# Substitutions in a minibinder directed at an MqsR family toxin

The target is an MqsR family toxin from a type II toxin-antitoxin system of Companilactobacillus. The site spans several strands and their neighbouring loops, combining aromatic, aliphatic and proline-rich patches with a polar, largely basic region.

Target sequence: MANPNDIKKVIEAIKKKRFFWKLSHRSKNYQTLSILGLGEEAIFNIIYNDLSWRDYSSGPLLDDHIPPIPGNIWIFGLTISNQKCYLKFQDKPSGIIMWISIHKQEYPLYLPYK

Starting binder sequence: QFEFIFEDYNLSKEDKKKVAKQIYKIAKDLYPNLISSEEIKKHLSKAFKSAKGITDYLEYLKILLSAIDSLVEEERDEQ

In silico complex, binder last:
């Protein structure tokens, strides 16, 4: 479990790289955009403005692949347009911030600092 | 008048080749056991051709990096 200072640092770091945010082409992600009535840029702007260290759920985590794809994985819970959402990104060594998951929480998400 | 400010960021074809060579070097070091040098060259060459009209450095950089990350991500099993 990451401490608050590490979480604040990772949020600051990914926000500085806002131009390099990319949404993974997963059906759940696009279904969520459709349900919320938001485009990719709009949902990224909401995350950029609203994501806080207290929204942290877990990370840094290793990728599940064998061998693991490099880059720390971080998981957050954030309410977007009155929908509790599951947010997961991988901080790629290329410099890309890959948003693997942006979709509604289908199971309870533990937020240790809330 | 603001057009003159942005003209300083237009990439030449030679600048784009230099950037692609640097990204090739980075990709070889970042993913040595996941992707081959042949696959890296193939995907960067394809991205270079597809980015023919792109002159903005950051936009071009993102296109090339995304091509490498897509190669590494093709086996990701999320629906």
């Amino acid at each position: 479990m990451a401490n608050p200072n590490d979480i604040k640092k990772v949020i600051e770091a990914i926000k500085k790289k806002r131009f390099f945010w990319k949404l993974s082409h997963r059906s759940k992600n696009y279904q969520t955009l459709s349900i919320l009535g938001l485009g990719e840029e709009a949902i990224f702007n909401i995350i950029y403005n609203d994501l806080s260290w207290r929204d942290y759920s877990s990370g840094p985590l290793l990728d599940d692949h064998i061998p693991p794809i490099p880059g720390n994985i971080w998981i957050f819970g954030l309410t977007i347009s009155n929908q509790k959402c599951y947010l997961k990104f991988q901080d790629k060594p290329s410099g890309i911030i890959m948003w693997i998951s942006i979709h509604k929480q289908e199971y309870p998400l533990y937020l240790p600092y809330k | 008048q603001f057009e003159f400010i942005f003209e300083d960021y237009n990439l030449s074809k030679e600048d784009k080749k230099k950037v692609a060579k640097q990204i090739y070097k980075i990709a070889k070091d970042l993913y040595p056991n996941l992707i081959s040098s042949e696959e890296i060259k193939k995907h960067l060459s394809k991205a270079f051709k597809s980015a023919k009209g792109i002159t903005d450095y950051l936009e071009y950089l993102k296109i090339l990096l995304s091509a490498i990350d897509s190669l590494v991500e093709e086996e990701r099993d999320e629906q």

The 79-residue binder meets the site mainly through its third helix. All structures and effects on binding are computational predictions, not measurements. Each variant is made from and compared with the working design, the best so far. Residues belong to the binder unless assigned to the target.

1. Tyr31→Gln + Glu59→Gln. Loop residue Tyr31 rests against target Pro70 and Pro93, while Glu59, in helix 3, grazes target Phe19. The variant ranks worse and is dropped. No reliable pose emerges, possibly because glutamine lacks the aromatic face that suits proline rings.

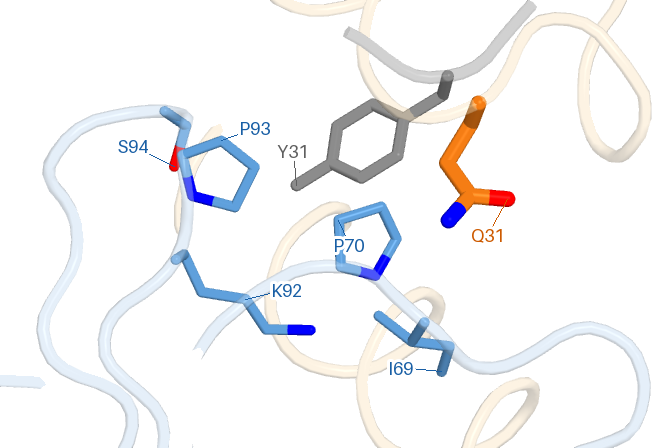
Tyr31→Gln overlaid on the earlier pose, with the old side chain gray, the new one orange and target residues, including Pro70 and Pro93, blue. Each close-up shows one of several predicted models, with close polar atoms joined by dashes; only those that persist from model to model count as bonds in the text.

2. Tyr31→Pro + Arg76→Asn. Tyr31 covers the same prolines; Arg76, in helix 3, forms a salt bridge with target Asp63, hydrogen-bonds to target Gln90 and contacts target His65 and Ile100. The pair is predicted to destabilize the complex and is discarded. The binder's placement is uncertain, but asparagine probably lacks the reach and charge to replace arginine, and proline may distort the loop.

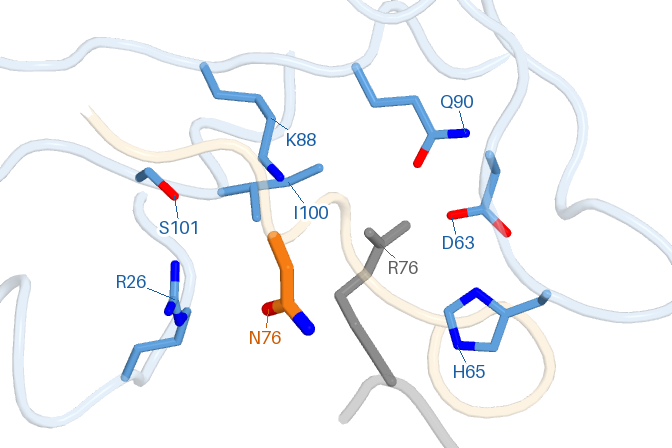
Arg76→Asn overlaid on the earlier pose, near target Asp63, His65, Gln90 and Ile100.

3. Lys25→Glu + Asp69→Glu. Lys25, in helix 1, has no lasting target contact; Asp69, in helix 3, lies against target Lys92 and Ile96 and hydrogen-bonds to target Ser94. This variant ranks far better and becomes the working design. Glu69 keeps those contacts and adds a salt bridge to target Lys92, while Glu25 remains unengaged. Elsewhere, Leu34 gains contact with target Ile69, and Lys62 loses a hydrogen bond to the backbone of target Trp21. The extra methylene of Glu69 probably brings its carboxylate within reach of the lysine, although neither substitution is tested alone.

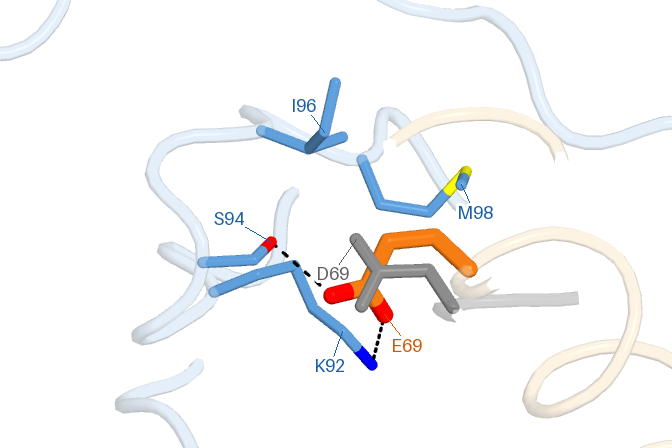
Asp69→Glu with target Lys92, Ser94, Ile96 and Met98.

4. Phe6→Leu + Leu34→Phe. Both lie in loops, Phe6 against target Phe20 and Leu34 against target Ile69. The variant is predicted to bind more tightly, and both substitutions are carried forward. Leu6 still meets target Phe20, whereas Phe34 spreads across target His65, Pro67, Pro68, Ile69 and Pro70. A broad ring plausibly covers this proline-rich loop more fully than leucine can.

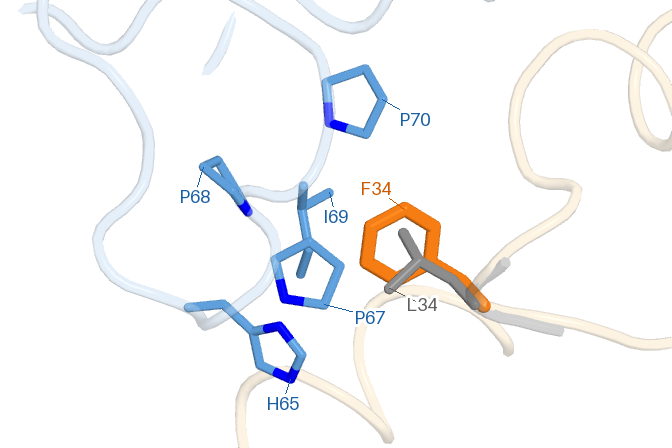
Leu34→Phe with target His65 and Pro67 to Pro70.

5. Glu59→Asn + Glu69→Lys. Glu59 brushes target Phe19, and Glu69 engages target Lys92, Ser94 and Ile96. The result ranks far worse and is set aside. No dependable pose is found; a likely cause is that Lys69 turns attraction to target Lys92 into repulsion.

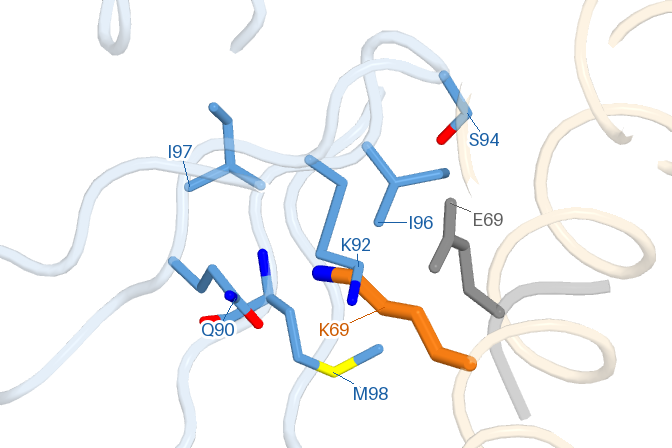
Glu69→Lys overlaid on the earlier pose, near target Lys92, Ser94 and Ile96.

6. Leu61→Met + Glu73→Met. Within helix 3, Leu61 contacts target Phe20, while Glu73 hydrogen-bonds to target Ser24 and leans on target Met98. Predicted binding is much weaker, and neither substitution is kept. The geometry is unresolved, but methionine would be a poor replacement for the carboxylate as a partner for the serine.

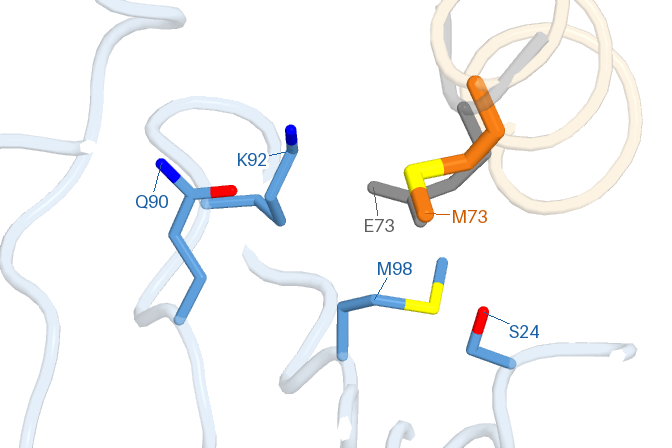
Glu73→Met overlaid on the earlier pose, near target Ser24 and Met98.

7. Leu6→Ala + Glu73→Asp. Leu6 touches target Phe20, and Glu73 meets target Ser24 and Met98. The ranking is essentially unchanged, so the working design stands. Ala6 loses steady contact, while Asp73 retains both partners and adds a salt bridge to target Arg26. The effects may offset each other, or both may be small.

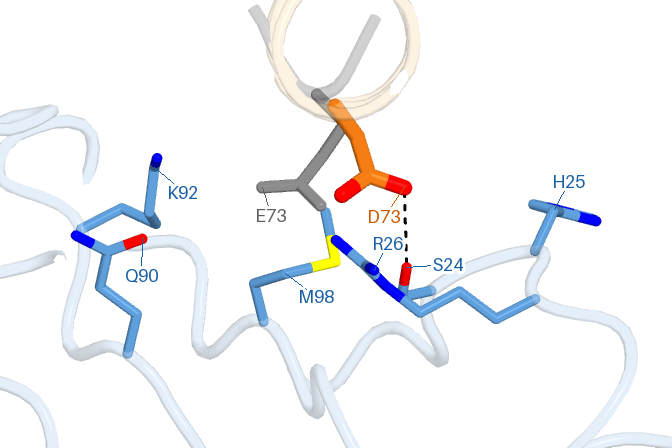
Glu73→Asp with target Ser24, Arg26 and Met98.

8. Glu73→Ala + Arg76→Thr. Glu73 contacts target Ser24 and Met98. Arg76 bonds to target Asp63 and Gln90 and lies along target Ile69 and Ile100, close to the like charges of target Arg26 and Lys92. The pair is predicted to destabilize the complex greatly and is rejected. The binder cannot be placed with confidence, perhaps because the shorter side chains abandon neighbouring polar anchors together.

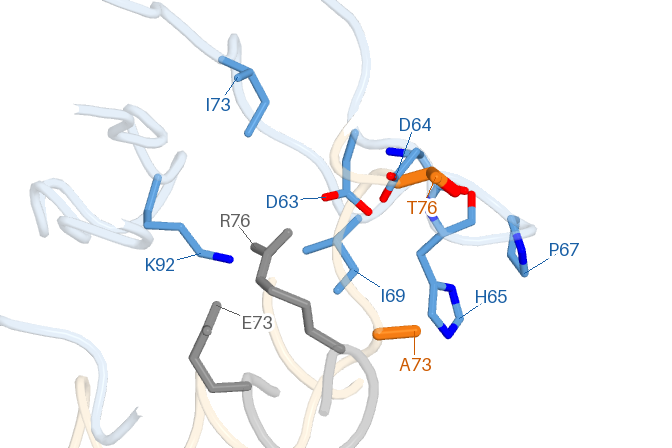
Glu73→Ala + Arg76→Thr overlaid on the earlier pose, near target Asp63, His65 and Lys92.

9. Glu75→Asp + Arg76→Met. Glu75, in helix 3, skims target His65, and Arg76 holds target Asp63 and Gln90. Ranking far worse, the variant is not retained. The pose shifts: Asp75 pairs with target Lys88 but approaches the like charges of target Asp63 and Asp64, and Met76 hydrogen-bonds only through its backbone. Tyr31 and Phe34 both leave target Pro70. The new bonds apparently cannot offset the lost arginine contacts and loop packing.

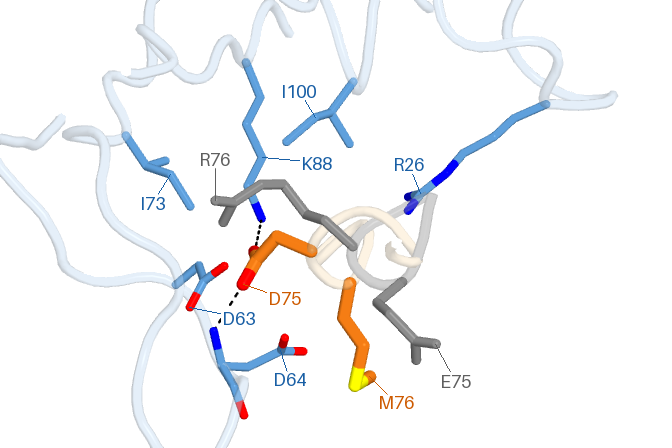
Glu75→Asp + Arg76→Met near target Asp63, Asp64 and Lys88, with the earlier binder overlaid on the new pose.

10. Tyr31→Leu + Asp77→Ser. Tyr31 sits on target Pro70, and Asp77, in helix 3, forms a salt bridge with target Arg26. The variant is predicted to bind far more weakly and is dropped. It has no well-defined pose; loss of the ring, the charge pair or both may be responsible.

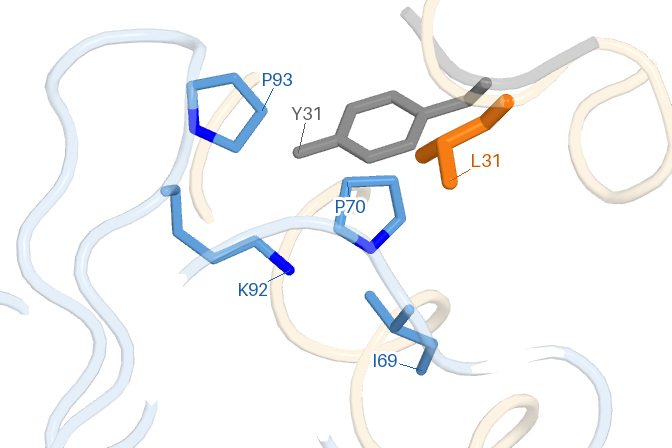
Tyr31→Leu overlaid on the earlier pose, near target Pro70 and Pro93.

11. Glu75→Ile + Asp77→Asn. Glu75 lightly touches target His65, while Asp77 pairs with target Arg26. These substitutions are predicted to stabilize the complex and enter the working design. Ile75 remains peripheral, and Asn77 trades the salt bridge for hydrogen bonds to target Ser24 and Arg26. An amide, which both donates and accepts hydrogen bonds, may suit this loop better, though removing charge from the acidic helix end could also help.

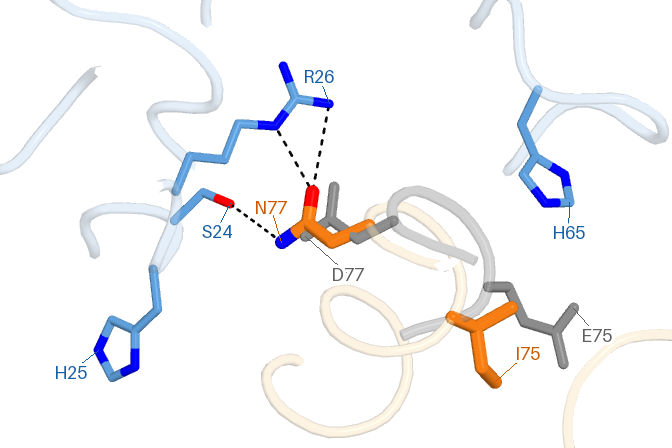
Glu75→Ile + Asp77→Asn with target Ser24, Arg26 and His65.

12. Leu65→Gln + Ile75→Met. Leu65, in helix 3, nestles against target Ser94 and Ile96; Ile75 grazes target His65. This combination ranks far worse and is discarded. Its pose is uncertain, plausibly because a polar amide is costly to bury against the target's isoleucine.

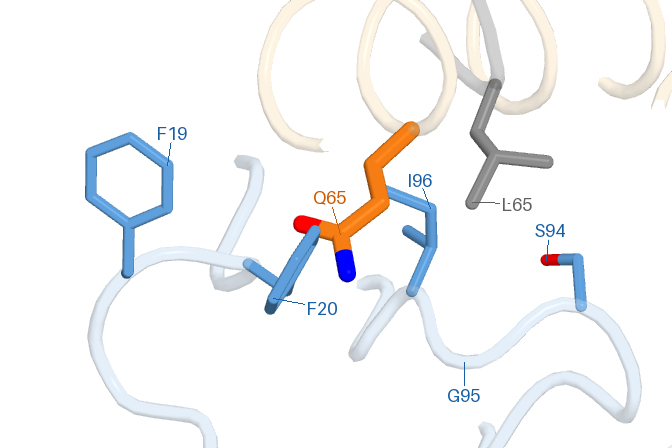
Leu65→Gln overlaid on the earlier pose, near target Phe20, Ser94 and Ile96.

13. Phe2→Tyr + Glu73→Asp. Loop residue Phe2 brushes target Pro93, and Glu73 contacts target Ser24 and Met98. Predicted binding is about the same, leaving the working design in place. Asp73 preserves both contacts, Ser70 gains a hydrogen bond to target Lys22, and Phe34 loses target Pro70. Together with variant 7, this suggests that either acidic side chain serves at position 73.

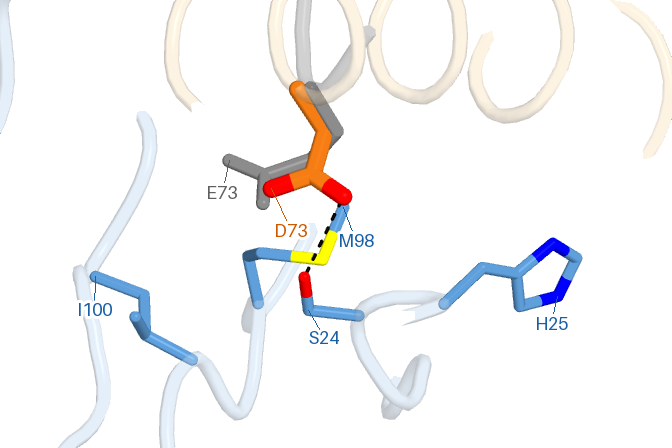
Glu73→Asp with target Ser24, His25, Met98 and Ile100.

14. Phe34→Met + Leu61→Pro. Phe34 covers target His65, Pro67, Ile69 and Pro70, while Leu61 meets target Phe20. A large destabilization is predicted, and the pair is rejected. No trustworthy pose results. Proline probably disrupts helix 3, and flexible methionine may cover the target loop less well than a ring.

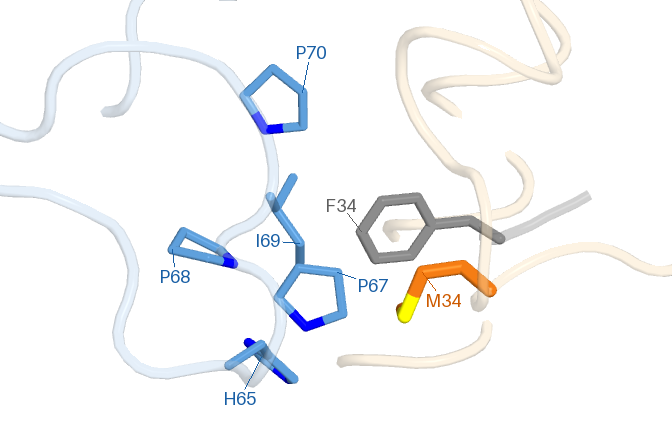
Phe34→Met with target His65 and Pro67 to Pro70.

15. Phe2→Val + Asn77→Ser. Phe2 has marginal contact with target Pro93, and Asn77 hydrogen-bonds to target Ser24 and Arg26. The variant ranks far worse and is not kept. Its placement is unresolved; serine may be too short to bridge both partners, or Phe2 may support the binder's own fold.

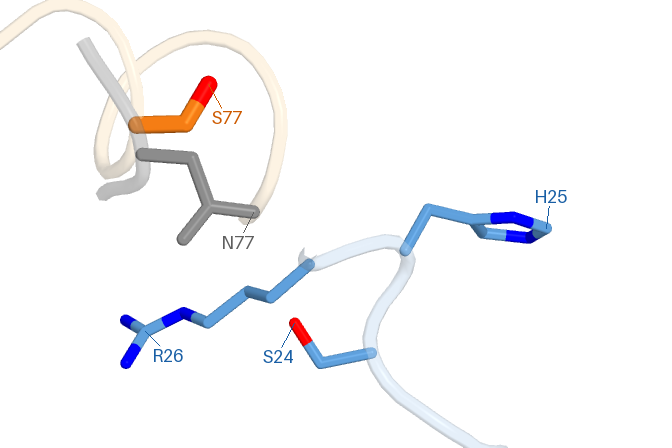
Asn77→Ser with target Ser24, His25 and Arg26.

16. Ile75→Val + Asn77→Arg. Ile75 skims target His65, and Asn77 links target Ser24 and Arg26. Much weaker binding is predicted, so the working design is unchanged. No reliable pose is obtained, but a bulky positive side chain would probably be repelled by target Arg26.

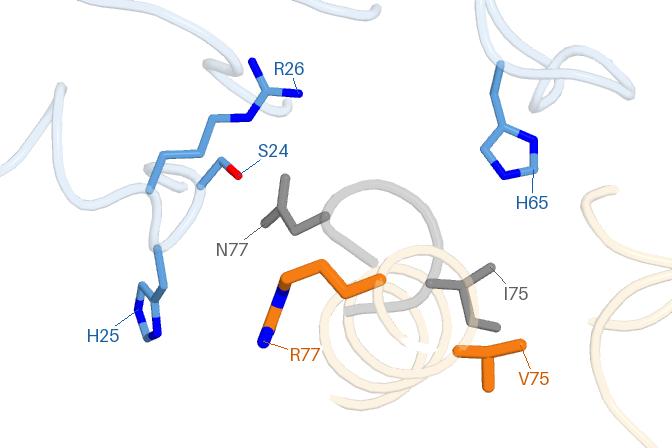
Ile75→Val + Asn77→Arg overlaid on the earlier pose, near target Ser24, Arg26 and His65.

17. Phe34→Leu + Ile75→Leu. Phe34 spans the target's proline-rich loop, and Ile75 just reaches target His65. The variant ranks worse and is set aside. Leu34 contacts only target Ile69, and Leu75 stays peripheral. Ser70 gains a hydrogen bond to target Lys22, while Asn77 loses its bond to target Ser24. The reduced loop coverage mirrors variant 4 and supports, without isolating, a role for the ring.

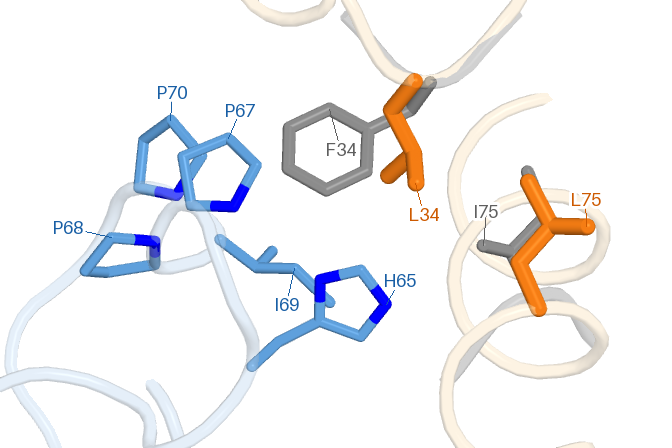
Phe34→Leu + Ile75→Leu with target His65 and Pro67 to Pro70.

18. Glu69→Trp + Arg76→Ser. Glu69 and Arg76 form salt bridges with target Lys92 and Asp63, respectively. The pair is predicted to destabilize the complex severely and is dropped. The binder has no clear placement, probably because neither bridge can form and tryptophan may crowd the site.

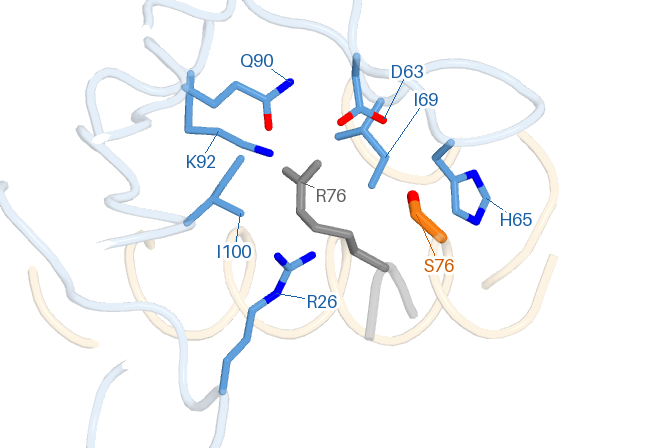
Arg76→Ser overlaid on the earlier pose, near target Asp63, Gln90 and Ile100.

Variant 11 is the best design overall, ranking far better than the start and giving a confidently predicted interface. It carries Phe6→Leu + Lys25→Glu + Leu34→Phe + Asp69→Glu + Glu75→Ile + Asp77→Asn.

Final binder sequence: QFEFILEDYNLSKEDKKKVAKQIYEIAKDLYPNFISSEEIKKHLSKAFKSAKGITDYLEYLKILLSAIESLVEEIRNEQ

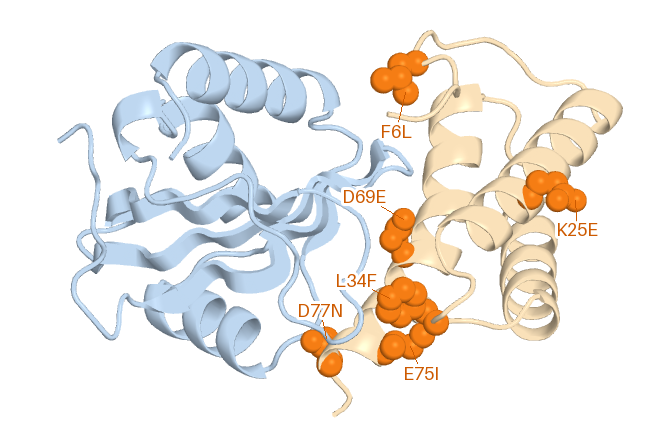
The final complex, with the target pale blue, the binder pale orange and side chains that differ from the start as orange spheres.

The predictions favor a third helix that begins with largely nonpolar contacts and ends with polar ones. Leu58, Leu61 and Lys62 cover target Phe19 and Phe20, and Leu65 meets target Ile96. Further along, the preferred side chains are glutamate at 69 for target Lys92 and Ser94, either acid at 73 for target Ser24, arginine at 76 for target Asp63 and Gln90, and asparagine at 77 for target Ser24 and Arg26. Beside the helix, aromatic rings at 31 and 34 suit the target's proline-rich loop.

Because substitutions come in pairs, these preferences remain inferences. With that limit, the predictions disfavor positive charge at 69 or 77, serine at 77, nonpolar residues at 73, neutral replacements for Arg76, a polar residue at 65, proline within helix 3, and loss of the ring at 31 or 34.